The target is the PRC barrel domain of ribosome maturation factor RimM from Anaeromyxobacter sp.

Target sequence: EARHYWADLEGLPVVTVAGAAIGTVTGLYETGGVDVLVVTTEEGGEKLVPLAPYVEVDVAGRRVVVDPPEGL

Starting nanobody (VHH), numbered sequentially along the chain: EVQLLESGGGEVQPGGSLRLSCAASGFTISDYDMHWYRQAPGKQREWVSTIFDDGITLYAESVKGRFTISRDNAKNTLYLQMSSLRAEDTAVYYCARDGSRRNPSIVWGQGTLVTVKP

This is the structural model for those sequences.
């Protein structure tokens, strides 16, 4: 029930909690567990971002906010 | 040529253990975020675990405490140590590498089958 529909996620900017841009949501793997975003960075690389606790989908704010442990 | 090759799958009894390997070629695994995914018959691919390039690890709740992701940078190989295996862990397991500026696409392995028999 906490799943997000693709229509709500497509094209959302992905940013860090500090406000730095990571990229844009360009794909979604819906699973029986944690859904996984495909995020395309401004440099063109695709990253898999599972919707784990370090990731917040802010549908009202039209963004995905990531508080990565490091290396994102 | 960038490739990922999984191995170590097989049949195991409930409660058993297996270690999966993912041999990487064409890139240095410690430079990338690396992942394990699995796909059970008739289901979509499911995230299992991630090791970030700095070595920090994350796990799906369903495997936390039972599975350990690790890597051996000298062998350029990613591992998934699985223990306390259950029937619901039966799946083809895939390793994956994130894209980057030089290599923009996500790279997937061909998969290795794990069967947990009743």
């Amino acid at each position: 029930e906490a799943r997000h529909y693709w229509a709500d996620l497509e094209g959302l900017p992905v940013v860090t909690v500090a406000g730095a841009a990571i990229g844009t949501v360009t794909g979604l793997y819906e699973t029986g567990g944690v859904d996984v975003l495909v995020v395309t960075t401004e440099e063109g690389g695709e990253k898999l971002v599972p919707l784990a606790p370090y990731v917040e989908v802010d549908v009202a704010g039209r963004r995905v906010v990531v508080d990565p442990p490091e290396g994102l | 040529e960038v490739q990922l090759l999984e191995s170590g799958g097989g049949e195991v009894q409930p409660g058993g253990s297996l270690r999966l390997s993912c041999a990487a070629s064409g890139f240095t695994i410690s430079d990338y975020d690396m992942h394990w995914y699995r796909q059970a018959p008739g289901k979509q691919r499911e995230w299992v675990s991630t090791i970030f390039d700095d070595g920090i690890t994350l796990y799906a709740e369903s495997v936390k405490g039972r599975f350990t992701i690790s890597r051996d940078n000298a062998k350029n190989t990613l591992y998934l140590q699985m223990s306390s295996l259950r029937a619901e862990d039966t799946a083809v397991y895939y390793c994956a590498r994130d894209g980057s500026r030089r290599n923009p696409s996500i790279v997937w392995g061909q998969g290795t089958l794990v069967t947990v028999k009743p």

All structures and binding effects described here were computed, and none was measured.

## Variant 1: D98R+P104S

Both replacements fell in the binder's CDR3. Asp98 lay against target Lys47 and hydrogen-bonded to the backbone of target Leu48, while Pro104 shared a backbone hydrogen bond with target Glu46. The variant ranked worse than the parent sequence and could not be placed reliably on the target. Arginine beside a lysine suggests charge repulsion, but losing the proline may also have loosened the loop.

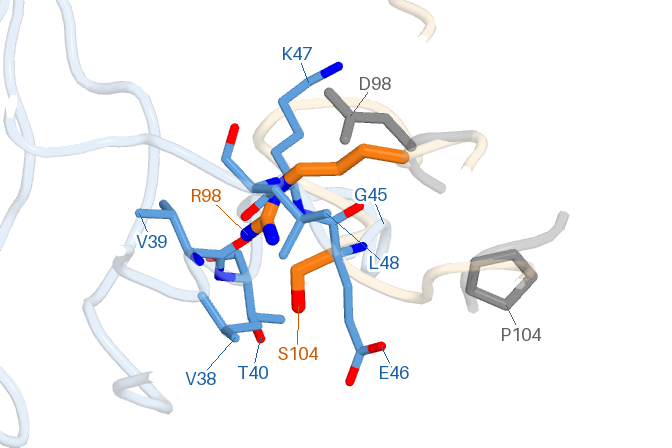
D98R+P104S overlaid on the parent pose near target Glu46, Lys47 and Leu48, with old side chains gray, new ones orange and target residues blue. Dashes in these pictures mark polar contacts in a single prediction; the text follows the consensus of the predictions, so the two can differ.

## Variant 2: G99S

Gly99, also in CDR3, paired its backbone with that of target Glu46. With serine here, the nanobody was predicted to bind worse. No dependable pose emerged. Glycine allows close approaches and unusual backbone angles, either of which this pairing may need.

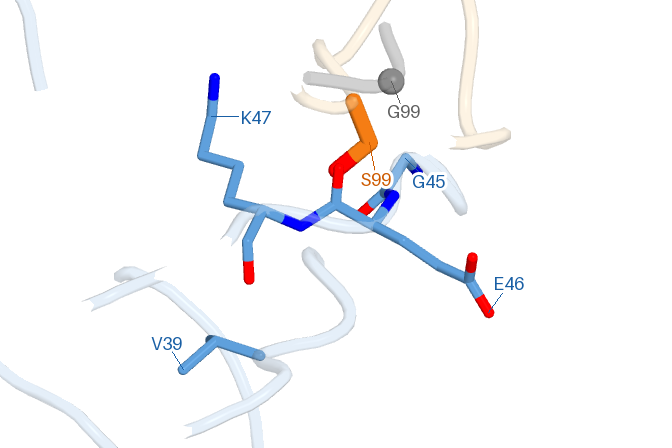
G99S overlaid on the parent pose beside target Gly45, Glu46 and Lys47.

## Variant 3: H35W+S105R

His35 in CDR1 rested on target Leu48, and Ser105 in CDR3 only grazed target Glu46. Together the replacements ranked worse, leaving the binding geometry uncertain. Tryptophan may be too large for the space beside the leucine, although this pair could not show which replacement was responsible.

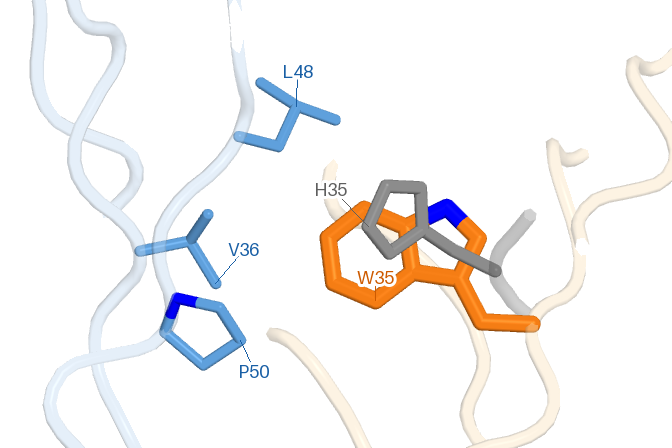
H35W with target Val36, Leu48 and Pro50.

## Variant 4: S105K

This time binder Ser105, at the fringe of target Glu46, was replaced alone. The ranking hardly moved, and the parent sequence was kept. Lysine offered a complementary charge, yet its contact with the glutamate remained marginal. Apparently a nearby positive charge was not enough in this loop.

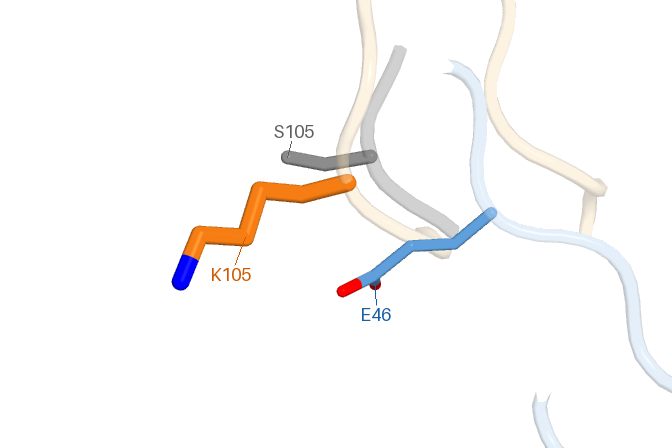
S105K beside target Glu46.

## Variant 5: G99F

Phenylalanine replaced binder Gly99, a backbone partner of target Glu46. The variant ranked worse and gave no trustworthy pose. Since a small polar side chain and a large aromatic one had both cost something, the likely problem was having any side chain here.

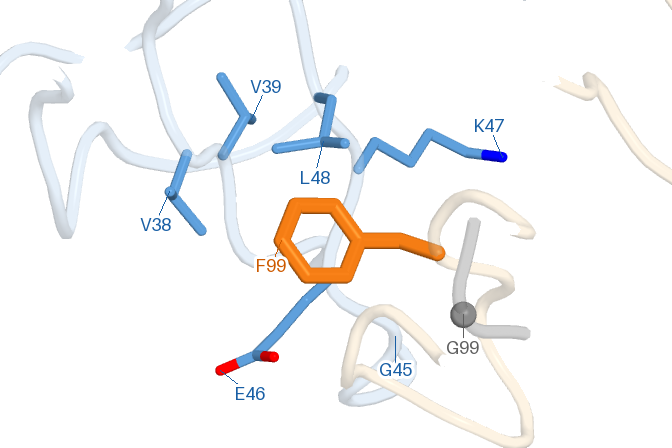
G99F overlaid on the parent pose near target Val38, Val39 and Gly45 through Leu48.

## Variant 6: I56Q

Ile56 in CDR2 leaned on Pro69 in a target loop. The glutamine variant was predicted to bind about as well as the parent sequence and was not adopted. Glutamine kept the contact with the proline, suggesting that isoleucine's branched, hydrophobic character offered no particular advantage.

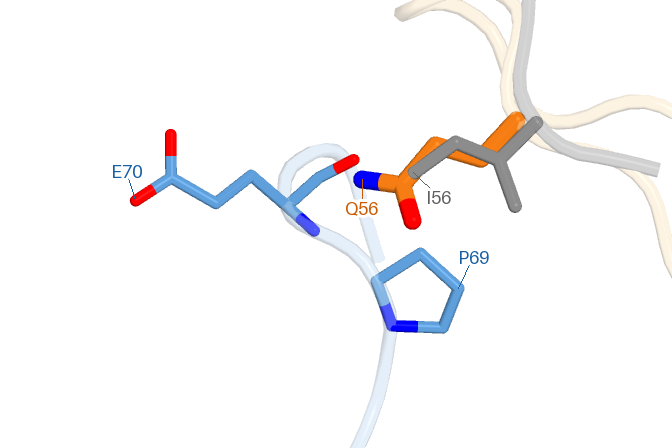
I56Q with target Pro69 and Glu70.

## Variant 7: P104Y

Binder Pro104, whose main chain hydrogen-bonded to that of target Glu46, became tyrosine. Predicted binding was worse, and the model was too uncertain to assign contacts. Proline restricts its own backbone and may have held the carbonyl ready for that bond, which tyrosine would do less well.

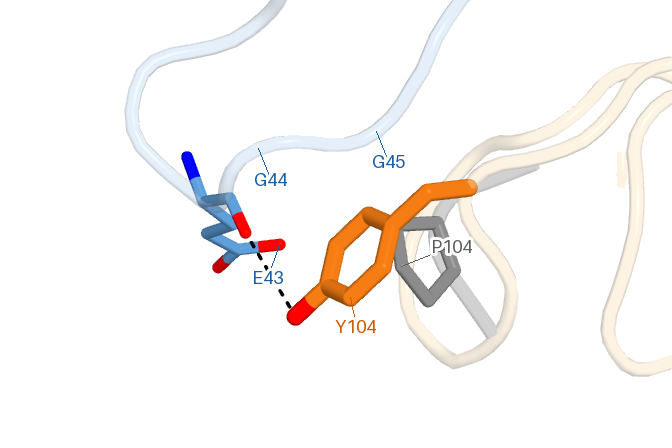
P104Y near target Glu43, Gly44 and Gly45.

## Variant 8: P104H

Histidine took the place of the same CDR3 proline opposite target Glu46. This too ranked worse, again without a well-defined complex. The agreement with tyrosine pointed toward a need for proline's shape, though both replacements also added bulk.

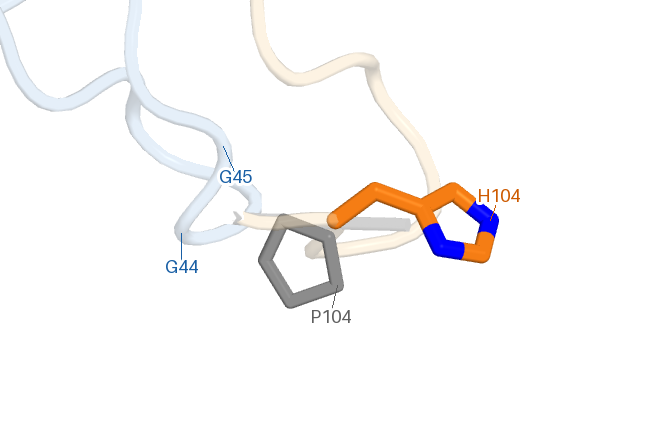
P104H near target Gly44 and Gly45.

## Variant 9: T50I+D54L

In CDR2, Thr50 made only glancing contact with target Pro50, as did Asp54 with target Glu70 and Gly71. Making both binder residues hydrophobic gave a variant that ranked worse. Its placement was unreliable, and such faint original contacts do not explain the loss.

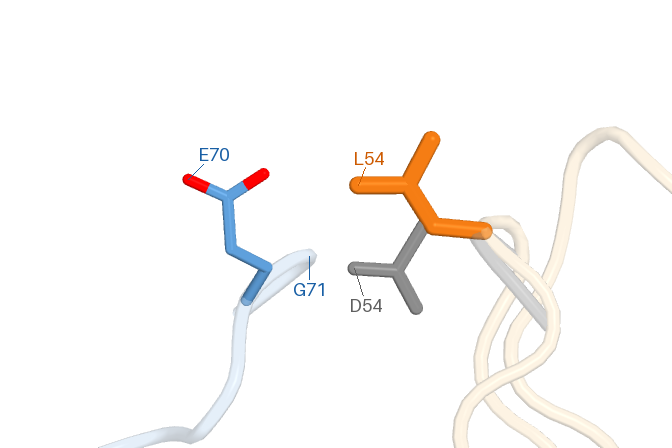
D54L overlaid on the parent pose beside target Glu70 and Gly71.

## Variant 10: S105K+I106P

In CDR3, Ser105 skimmed target Glu46, while Ile106 sat against target Glu46 and Leu48. The pair ranked better and became the parent sequence.

Lys105 now lay along the glutamate and formed a salt bridge with it, and Pro106 preserved the isoleucine's contacts. Elsewhere, binder Phe52 lost its packing against target Leu72, as did binder Arg101 against target Glu43. Because S105K alone had been neutral, the proline probably mattered, perhaps by stiffening the loop and aiming the lysine. I106P was not tried alone, so whether it needed the lysine remained open.

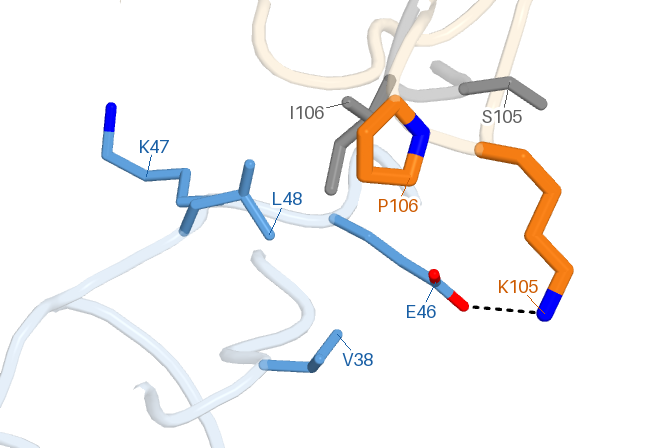
S105K+I106P with target Val38, Glu46, Lys47 and Leu48.

## Variant 11: H35W

Binder His35, in contact with target Leu48, was now replaced by itself. The variant was predicted to bind far worse than the new parent sequence and had no credible pose. Here the loss belonged to tryptophan alone. Binder Tyr37, Pro106 and Trp108 also gathered around that leucine, probably leaving little room for a larger ring.

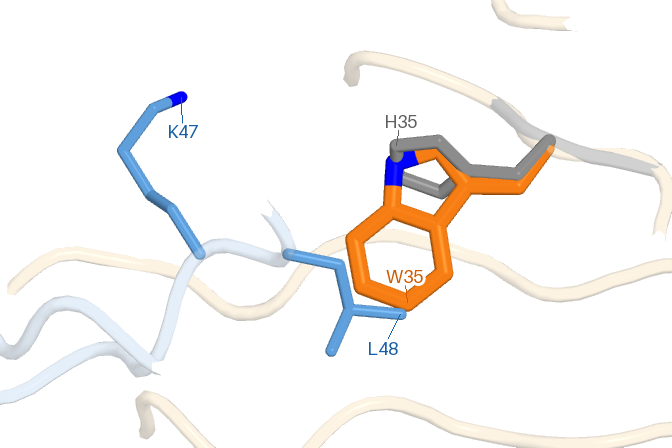
H35W overlaid on the parent pose beside target Lys47 and Leu48.

## Variant 12: D33G+D98E

In the parent sequence, Asp33 of CDR1 and Asp98 of CDR3 both formed salt bridges with target Lys47. Asp98 also lay against that lysine and hydrogen-bonded to the backbone of target Leu48. The double replacement ranked far worse, and its contacts could not be read with confidence. Glycine removed a charge, while glutamate kept one but may have reached too far for the backbone bond. Either could account for the drop.

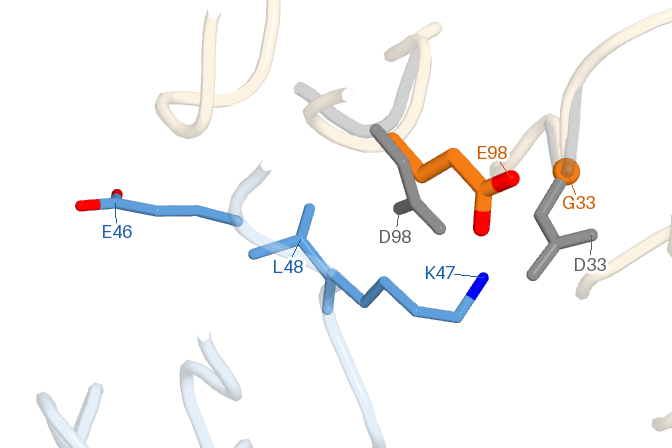
D33G+D98E overlaid on the parent pose near target Glu46, Lys47 and Leu48.

## Variant 13: I56G

This replacement removed the side chain of binder Ile56, which by now rested on target Pro69 and Glu70. The variant ranked far better and was carried forward as the parent sequence.

Gly56 itself only brushed target Pro69, Glu70 and Gly71. Its neighbors gained, however: binder Phe52 reached target Pro68, and binder Asp54 hydrogen-bonded to the backbone of target Gly71. Glycine's small size or backbone freedom probably let CDR2 settle against this loop in a way that neither isoleucine nor glutamine allowed.

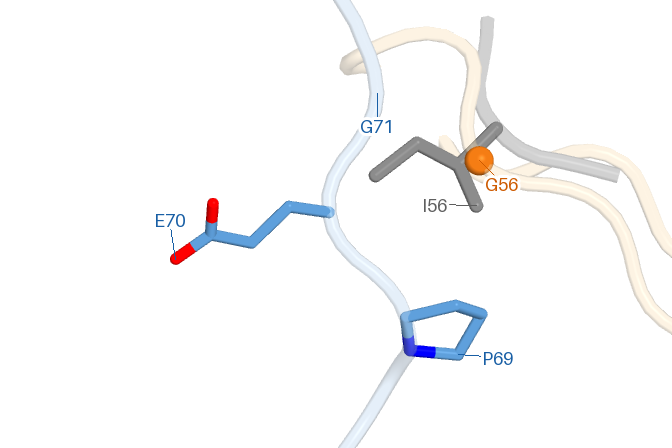
I56G with target Pro69, Glu70 and Gly71.

## Variant 14: D33Y

Tyrosine replaced binder Asp33, a salt-bridge partner of target Lys47. Predicted binding became far worse, with no convincing arrangement of the complex. Loss of the negative charge is the simplest explanation and would also fit variant 12, although the ring's bulk may have contributed.

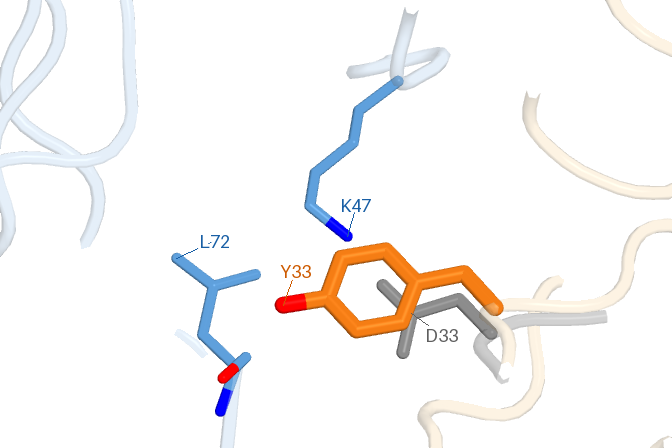
D33Y with target Lys47 and Leu72.

## Variant 15: S100D

Ser100 in CDR3 lay just within reach of target Gly44 and Gly45. The aspartate variant was predicted to bind better and took over as the parent sequence. Asp100 touched those glycines just as lightly, and the hydrogen bond from binder Asp54 to target Gly71 disappeared, so the contacts do not explain the gain. An effect on loop shape or longer-range electrostatics is possible.

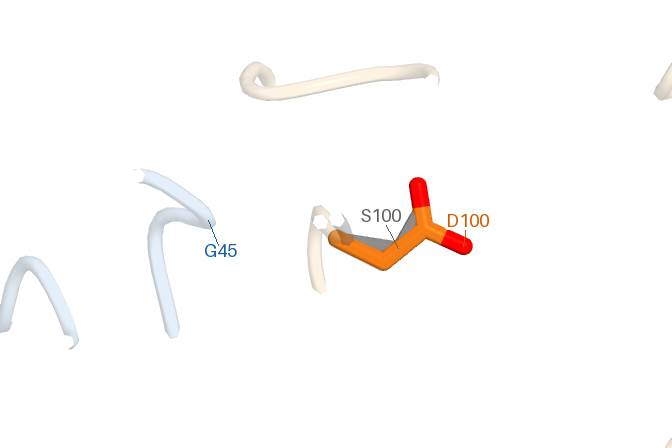
S100D beside target Gly45.

## Variant 16: G56I

Binder Gly56, lightly touching target Pro69 through Gly71, was changed back to isoleucine. The reversal ranked far worse. Ile56 again pressed on target Pro69, while binder Phe52 lost its hold on that proline. This supported the idea that a side chain at position 56 obstructs a more valuable aromatic contact.

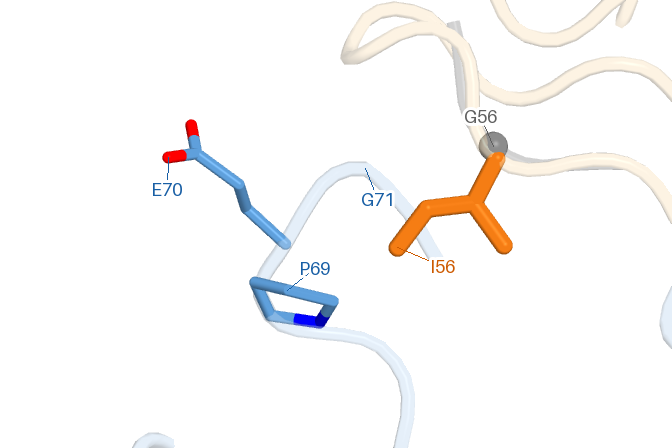
G56I with target Pro69, Glu70 and Gly71.

## Variant 17: F52K

Phe52 in CDR2 nestled against target Tyr54, Pro68 and Pro69. With lysine in its place, the variant ranked far worse. Lys52 found no lasting partner, and the binder's framework Trp47 lost contact with target Ala52. A flexible, charged chain is presumably a poor match for a patch of tyrosine and proline rings.

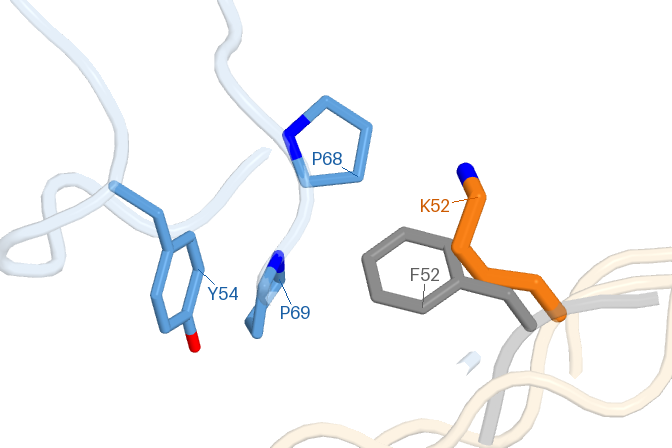
F52K with target Tyr54, Pro68 and Pro69.

## Variant 18: D33R+K105R

Binder Asp33 and Lys105 formed salt bridges with target Lys47 and Glu46, respectively. The variant with arginine at both positions was predicted to bind far worse.

Arg33 lay against target Lys47, bringing like charges together, and binder Asp98 lost its own bridge to that lysine. Arg105 scarcely reached target Glu46, though binder Arg101 regained its packing against target Glu43. Disrupted charge pairing was the likely cost, but it could not be divided between the replacements.

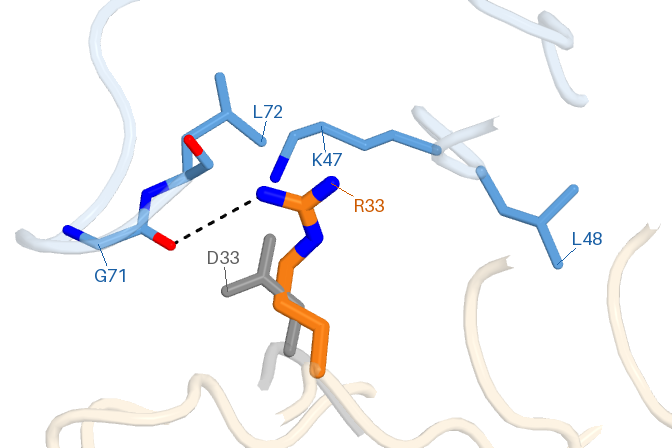
D33R with target Lys47, Leu48, Gly71 and Leu72.

## Variant 19: F52Y+R101S

Binder Phe52 sat on target Tyr54, Pro68 and Pro69, whereas Arg101 in CDR3 had only a faint contact with target Glu43. This combination ranked far worse.

Tyr52 left the phenylalanine's patch for target Leu72, which binder Asp54 now also contacted, and Ser101 settled against target Glu43. The added hydroxyl may have displaced the ring from its site, although a contribution from R101S cannot be excluded.

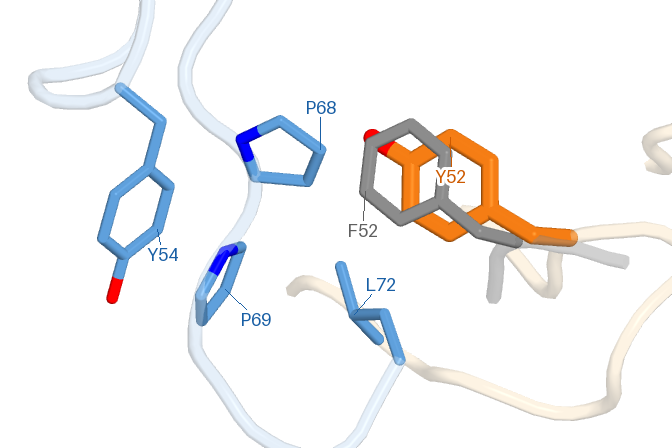
F52Y with target Tyr54, Pro68, Pro69 and Leu72.

## The final design

The best design was variant 15, carrying I56G+S100D+S105K+I106P. It ranked far better than the starting nanobody, and its interface was predicted with confidence.

Final sequence: EVQLLESGGGEVQPGGSLRLSCAASGFTISDYDMHWYRQAPGKQREWVSTIFDDGGTLYAESVKGRFTISRDNAKNTLYLQMSSLRAEDTAVYYCARDGDRRNPKPVWGQGTLVTVKP

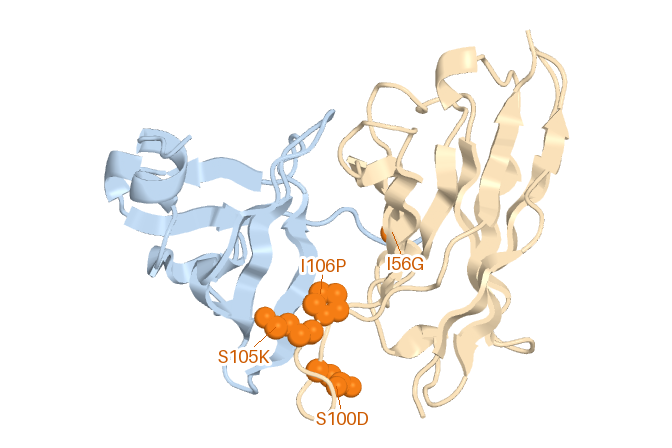
The final complex, with the target pale blue, the binder pale orange and side chains that differ from the start shown as orange spheres.

## What this target wants from a binder

The predictions favor a CDR3 that pairs with the target strand from Glu46 to Leu48. Binder Gly99 and Pro104 supplied backbone hydrogen bonds, and complementary charges accompanied them: binder Asp33 and Asp98 faced target Lys47, while binder Lys105 bridged to target Glu46 once Pro106 was beside it. Aspartate was also preferred to serine at binder position 100, for unclear reasons.

They also favor closely fitted nonpolar contacts. Binder His35, Tyr37, Pro106 and Trp108 surrounded target Leu48, and binder Trp47 covered target Val34, Pro50 and Ala52, although these framework aromatics were never varied. The target's Tyr54, Pro68 and Pro69 patch was best served by phenylalanine at binder position 52, with Leu58 alongside and Gly56 apparently making room.

In the binder, the predictions argue against adding a side chain at 56 or 99, putting tryptophan at 35, replacing Pro104 or Phe52, or disturbing the aspartates that face target Lys47.